The target was AlbB from Streptomyces: MEHTDRQLPARLREDLVLLTAYLLSTGHGLLHEPAAYAPARAVDAARRTLGLLAEHDGPDRRLDEVRARIDEFFTDPHDGEPLAELLDELCVRMAEVVDAFQEDASPAETQPR

The starting design was a 68-residue minibinder: MTLKELIKEAYEFALKDPEFIEFFGRPPKSLEDFKKMVKEGKKTKKYKEAERKGNATLMAYFMLFLNQ

Here is the predicted structure of the unmutated complex.
């Protein structure tokens, strides 16, 4: 809405550009890497994105819990948890986060006040 | 697919991945050697440089050992 909100802090802009480069490099690498890598690479990219969000926007309990869950999966190889189960859980948690945006935004959409 | 299986897939790919061989100087000799190489590699100056440059292929190996 506001033009002043279009000027991102320089560090955030740089980090987003670097993340974009990382994602494109990831996609390029996946052309030659095992196909089984792709879900794990997507989860790692999400982890990096959440890390940037926390760095620039501060802590958020629900997002930090998603990040911690991803970190946990990649920390302990003996557990036997399938990545598919992790992804199911993470998608549910993210839907809850997104639904919370709707709750915060609902008064704005319905308040002609 | 589990993290254990992902590590095995990464090991098998590392045997022929030119970026792995360039970074570490040789292919891994076994699955256990691969785990050791990657964990120790995170402590090197060479890793810090690769991380800063955003080398996604190399970072895919290191992400599997996030907590060492």

The site on AlbB was mostly helical, with aromatic residues (Y22, Y37, F73, F74) among polar and charged ones (S25, E33, R41, D44), next to an acidic loop containing D76 and D79. The binder approached it mainly through helices 1 and 5. All structures and outcomes described here were computed, and none was measured. Substitutions always refer to the binder.

## Step 1: L6→R/L66→M

The L6→R/L66→M mutant was predicted to bind far less avidly than the starting design. Binder L6 had rested on target F73, and L66 on target R47, D71 and F74. The variant could not be placed reliably, so its contacts were unknown. A charge beside F73 may have been costly, but neither substitution was tested alone.

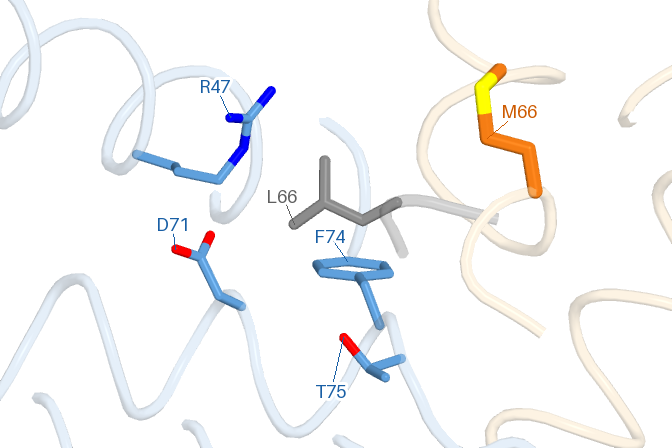
L66→M, laid onto the earlier design's pose near target R47, D71 and F74, with the old side chain gray, the new one orange and target residues blue. In every panel, a dashed line is a polar contact in that particular model; the text goes by what most predictions agree on, which may be fewer bonds.

## Step 2: I7→L/A56→P

In the I7→L/A56→P variant, the modelled bond with the target was weaker than in the starting design. Neither residue at position 7 made lasting contact with AlbB. Proline kept the alanine's contacts with target S25 and T26 and its backbone hydrogen bond to target R41, so the contacts did not explain the decline.

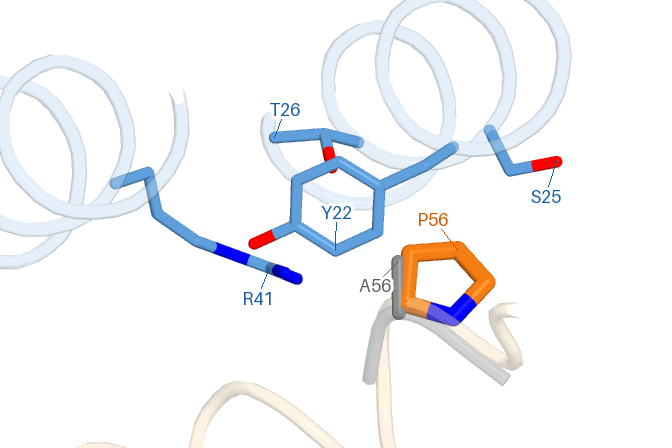
A56→P beside target S25, T26 and R41.

## Step 3: A56→L/M59→P

With A56→L/M59→P, the binder was expected to grip about as well as the starting design, which was retained. L56 gave up target T26 and R41 but formed a backbone hydrogen bond to S25, while P59 lay against target Y22 as methionine had. Elsewhere, new packing on target Y37 may have offset a lost hydrogen bond from binder T57 to target E33.

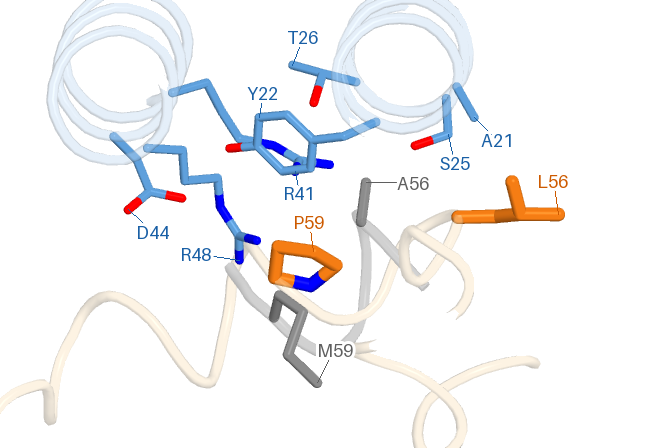
A56→L/M59→P among target Y22, S25, T26 and R41.

## Step 4: A56→Q/M63→I

When A56→Q/M63→I was introduced, predicted binding stayed about the same, and the starting design stood. Glutamine reproduced the alanine's contacts. M63 had touched target A40, R41 and D44, whereas the shorter, branched isoleucine reached only D44, a loss that the pair apparently tolerated.

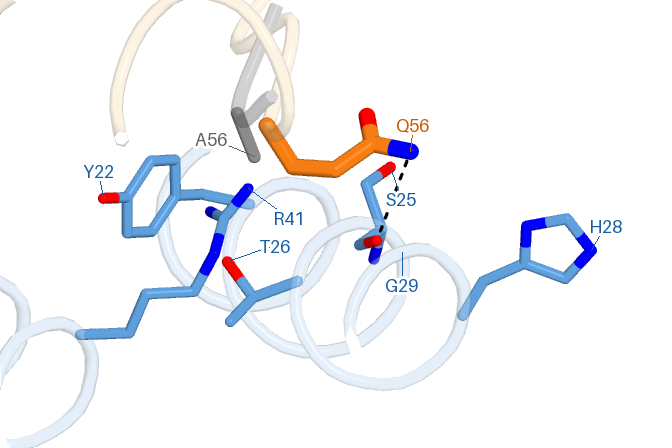
A56→Q near target S25, T26 and R41.

## Step 5: M63→F

Modelling M63→F suggested better binding, and this variant became the best design so far. Phenylalanine kept the methionine's contacts with target A40, R41 and D44 and extended them to Y37 and F74. Its broad, rigid ring probably filled the space between these aromatic residues more fully, outweighing losses such as the hydrogen bond from binder T57 to target E33.

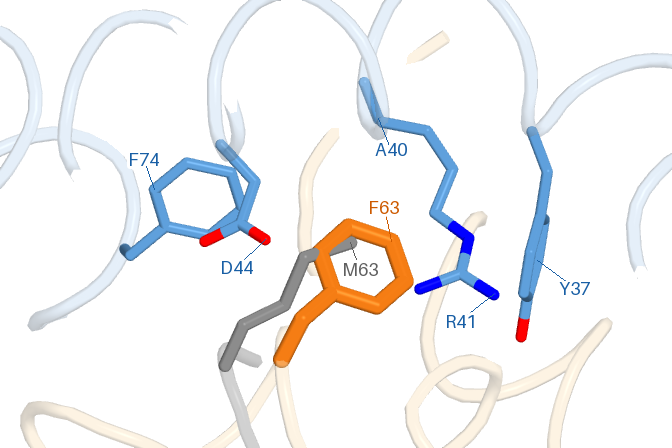
M63→F among target Y37, A40, R41, D44 and F74.

## Step 6: A10→G/N55→D

The A10→G/N55→D mutant was predicted to bind more avidly than the best design so far, and both substitutions were carried forward. Position 10 kept its backbone hydrogen bond to target Y37, and binder L6 gained one. D55 hydrogen-bonded to target S25, which asparagine had only grazed. More room for the tyrosine or a stronger acceptor for the serine could each have helped.

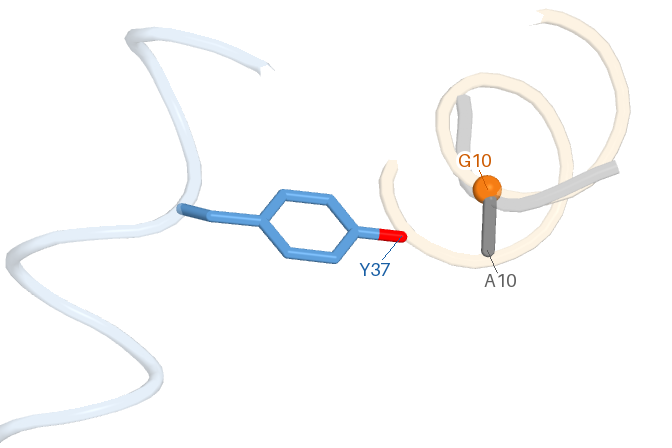
A10→G beside target Y37.

## Step 7: L3→R/A56→G

In the L3→R/A56→G variant, the computed bond with the target was stronger, making it the best design so far. Like leucine, R3 lay against target F73 and F74, but it also reached T75 and D79, hydrogen-bonded to the F74 backbone and formed a salt bridge with D76. Its long stem and charged tip seemed suited to an aromatic patch bordering an acidic loop. G56 shed the alanine's packing but kept backbone hydrogen bonds to target S25 and R41. The pair's contributions could not be separated.

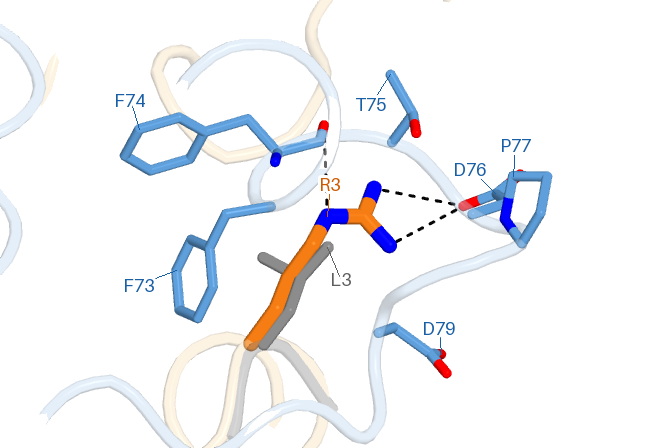
L3→R beside target F73, F74, D76 and D79.

## Step 8: T2→L/K53→W

With T2→L/K53→W, the predicted grip was about that of the best design so far, and neither substitution was kept. Position 2 shifted from target G80 and E81 to E81 and P82, while tryptophan, like lysine, only brushed target L18. At these edges of the site, extra hydrophobic bulk seemed to find little to cover.

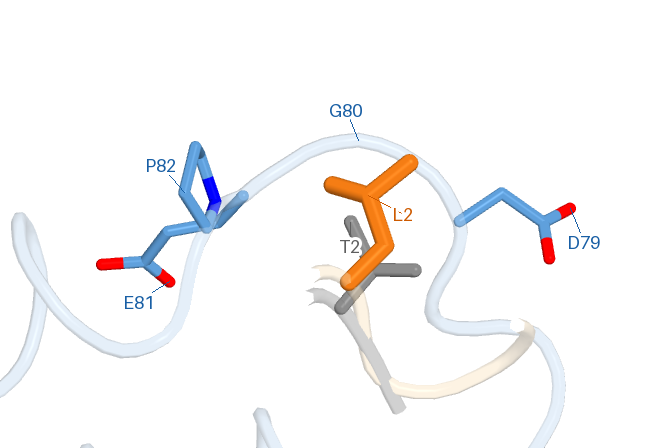
T2→L near target G80, E81 and P82.

## Step 9: M59→E/F63→P

When M59→E/F63→P was introduced, predicted binding fell far below that of the best design so far. E59 stayed on target Y22 and added a salt bridge with R48, but P63 retained only target D44, losing Y37, A40, R41 and F74. Removing the ring and placing proline within helix 5 was the likelier cause, although glutamate may have contributed.

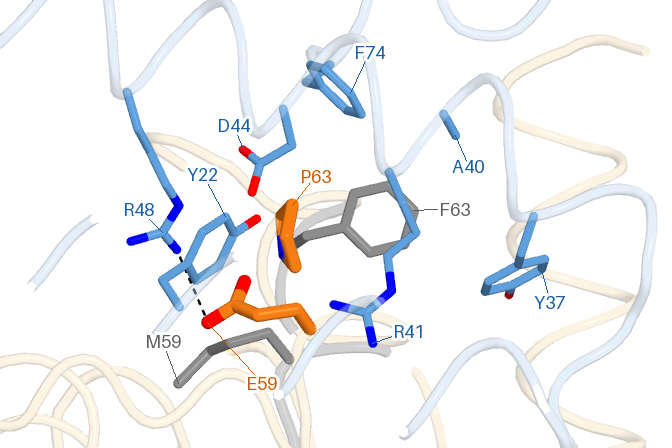
M59→E/F63→P among target Y22, Y37, D44, R48 and F74.

## Step 10: A60→D

Modelling A60→D suggested poorer binding than for the best design so far. Alanine had sat against target E33, and aspartate did too, bringing negative charges close together. With no other change in contacts, repulsion was the most plausible explanation.

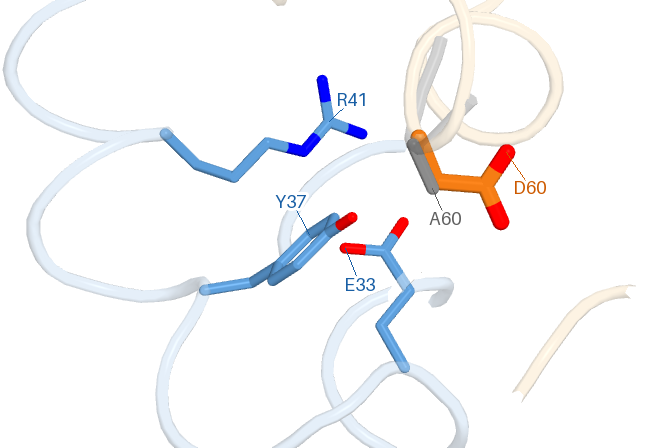
A60→D near target E33, Y37 and R41.

## Step 11: F13→I/K39→E

The F13→I/K39→E mutant was expected to bind less avidly than the best design so far. F13 had covered target H32, E33 and P34, but isoleucine reached only P34. Reversing the charge at position 39, in helix 3, abolished its salt bridge with target D76. Either loss could have mattered.

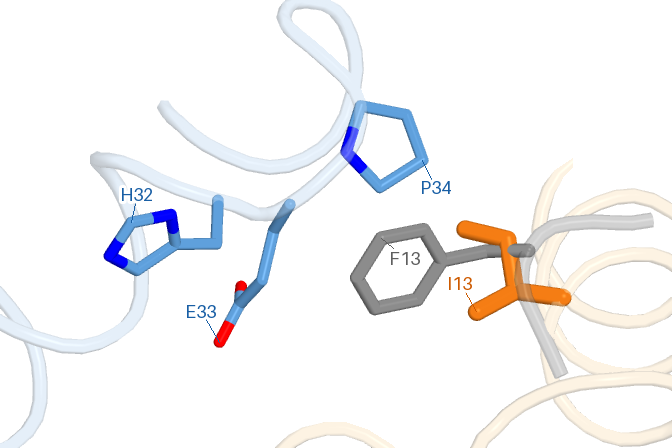
F13→I beside target H32, E33 and P34.

## Step 12: R3→H

In the R3→H variant, the modelled bond was weaker than in the best design so far. Histidine still lay along target F73 to T75 and hydrogen-bonded to the F73 backbone, but the D76 salt bridge disappeared, as did the backbone hydrogen bond from binder K4 to target D79. This single change suggested that arginine's charge and reach mattered, since histidine is shorter and mostly neutral.

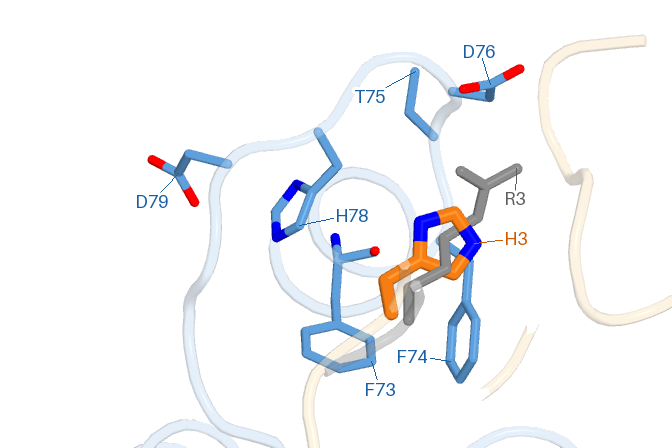
R3→H near target F73, F74, D76 and D79.

## Step 13: R3→I/F63→Y

With R3→I/F63→Y, the binder was predicted to grip worse than the best design so far. Tyrosine preserved the phenylalanine's contacts and added a backbone hydrogen bond to target R47. Isoleucine kept only target F73 and F74, and the salt bridges from binder R3 and K39 to target D76 both vanished. Together with step 12, this pointed to position 3, without excluding a cost from the tyrosine hydroxyl.

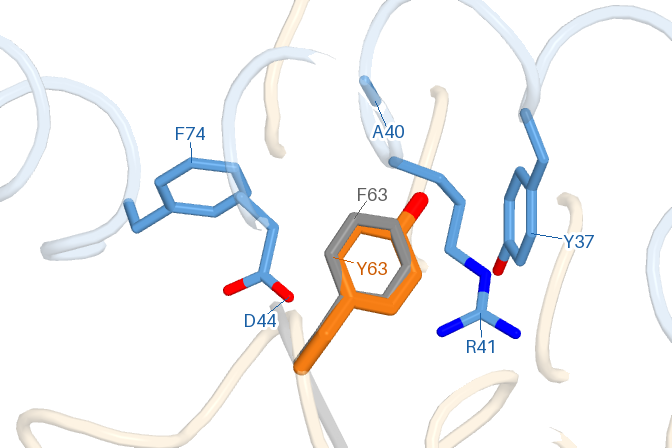
F63→Y among target Y37, A40, R41, D44 and F74.

## Step 14: G10→P/L64→I

When G10→P/L64→I was introduced, predicted binding was far weaker than for the best design so far. G10 had hydrogen-bonded through its backbone to target Y37, and L64 had rested on target F74. No dependable arrangement emerged for the variant. Proline, lacking an amide hydrogen, may have distorted helix 1, though the isoleucine's share was unknown.

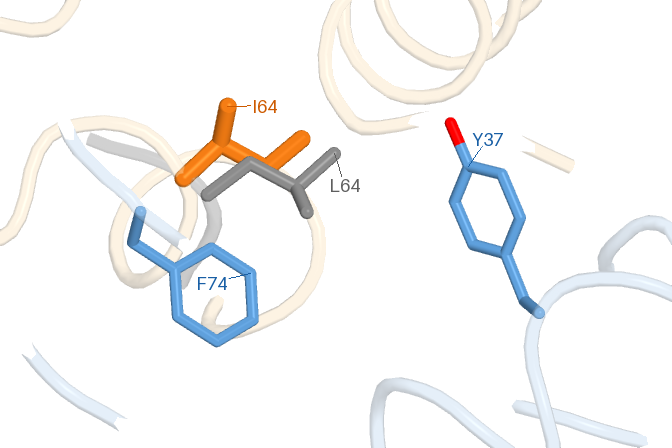
L64→I near target Y37 and F74.

## Step 15: F13→H

Modelling F13→H suggested essentially unchanged binding, and the best design so far kept its phenylalanine. Histidine stayed against target P34 and traded packing on H32 and E33 for a hydrogen bond to the H32 backbone. A polar ring could apparently stand in for a nonpolar one here.

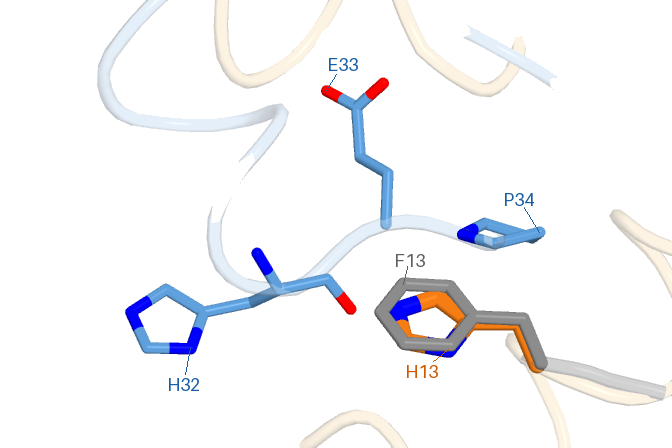
F13→H beside target H32, E33 and P34.

## Step 16: G54→F/Q68→N

The G54→F/Q68→N mutant was predicted to bind less avidly than the best design so far. In the loop before helix 5, F54 gained packing on target L18 and Y22 and kept its hydrogen bond to S25, but lost glycine's main-chain hydrogen bond with Y22. Position 68 hardly met the target in either form, so the loop change was the likelier cause.

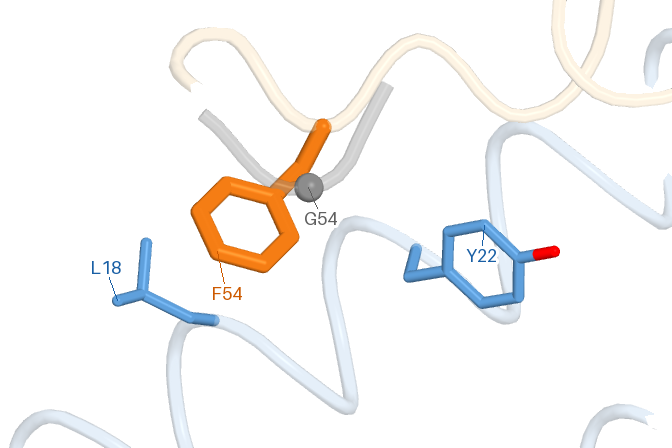
G54→F beside target L18 and Y22.

## Step 17: F13→R/G54→L

In the F13→R/G54→L variant, the computed bond was far weaker than in the best design so far. R13 touched only target E33, forming no salt bridge and leaving H32 and P34. L54 leaned on target A21 and Y22 but, like phenylalanine, lost the main-chain hydrogen bond with Y22. Glycine's small size or flexibility may have enabled that bond, although losing the ring at position 13 could also have hurt.

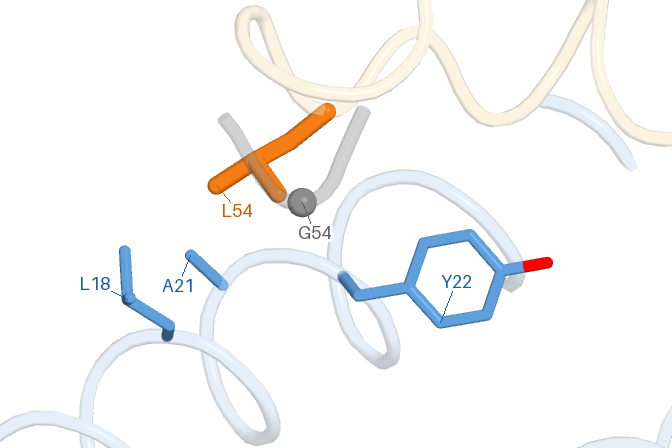
G54→L near target L18, A21 and Y22.

## Step 18: G10→A/M59→Q

With G10→A/M59→Q, the expected grip was worse than that of the best design so far. Alanine only skimmed target Y37, and the backbone hydrogen bonds to it from binder positions 6 and 10 were lost, though A60 gained one. Glutamine stayed on target Y22. The result fitted a benefit from glycine in step 6, but the more polar residue at position 59 could also have been responsible.

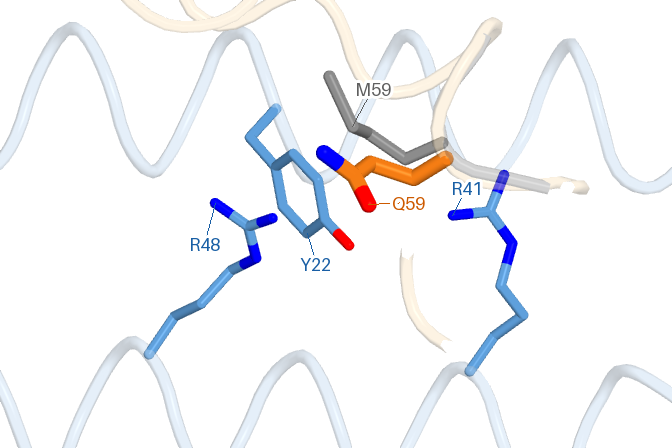
M59→Q near target Y22, R41 and R48.

## What the predictions favored

The best design overall came from step 7 and carried L3→R/A10→G/N55→D/A56→G/M63→F. It was predicted to bind far better than the start, with a confidently modelled interface.

Its sequence was: MTRKELIKEGYEFALKDPEFIEFFGRPPKSLEDFKKMVKEGKKTKKYKEAERKGDGTLMAYFFLFLNQ

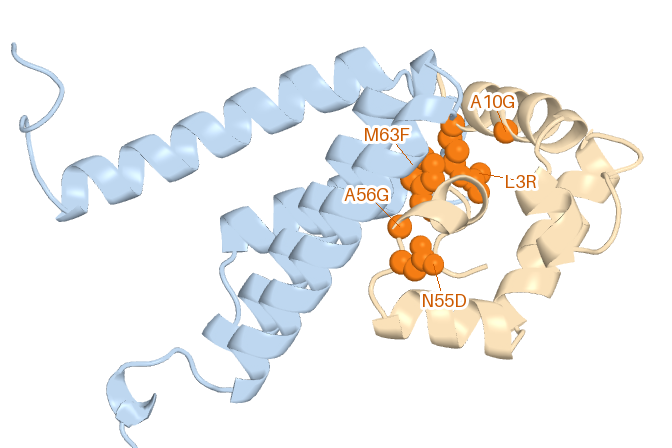
The final complex, with the target pale blue, the binder pale orange and side chains that differ from the start as orange spheres.

The clearest predicted preferences were for phenylalanine at binder position 63, between target Y37 and F74, and arginine at position 3, spanning target F73, F74 and D76. Binder K39 also paired with that aspartate, and leucines 6, 64 and 66 covered the aromatic patch. Position 13 accepted either phenylalanine or histidine against target P34.

The favored design had glycines at positions 10, 54 and 56, where its backbone hydrogen-bonded to target Y37, Y22, S25 and R41. Their value, like that of D55, was seen only in paired changes, and position 56 also tolerated larger residues in some pairs.

The predictions argued most directly against an acid at position 60, beside target E33, and against giving up R3. Less certainly, they disfavored charge at position 6, acid at 39, bulk at 54, a non-aromatic residue at 13, and proline at 10 or 63.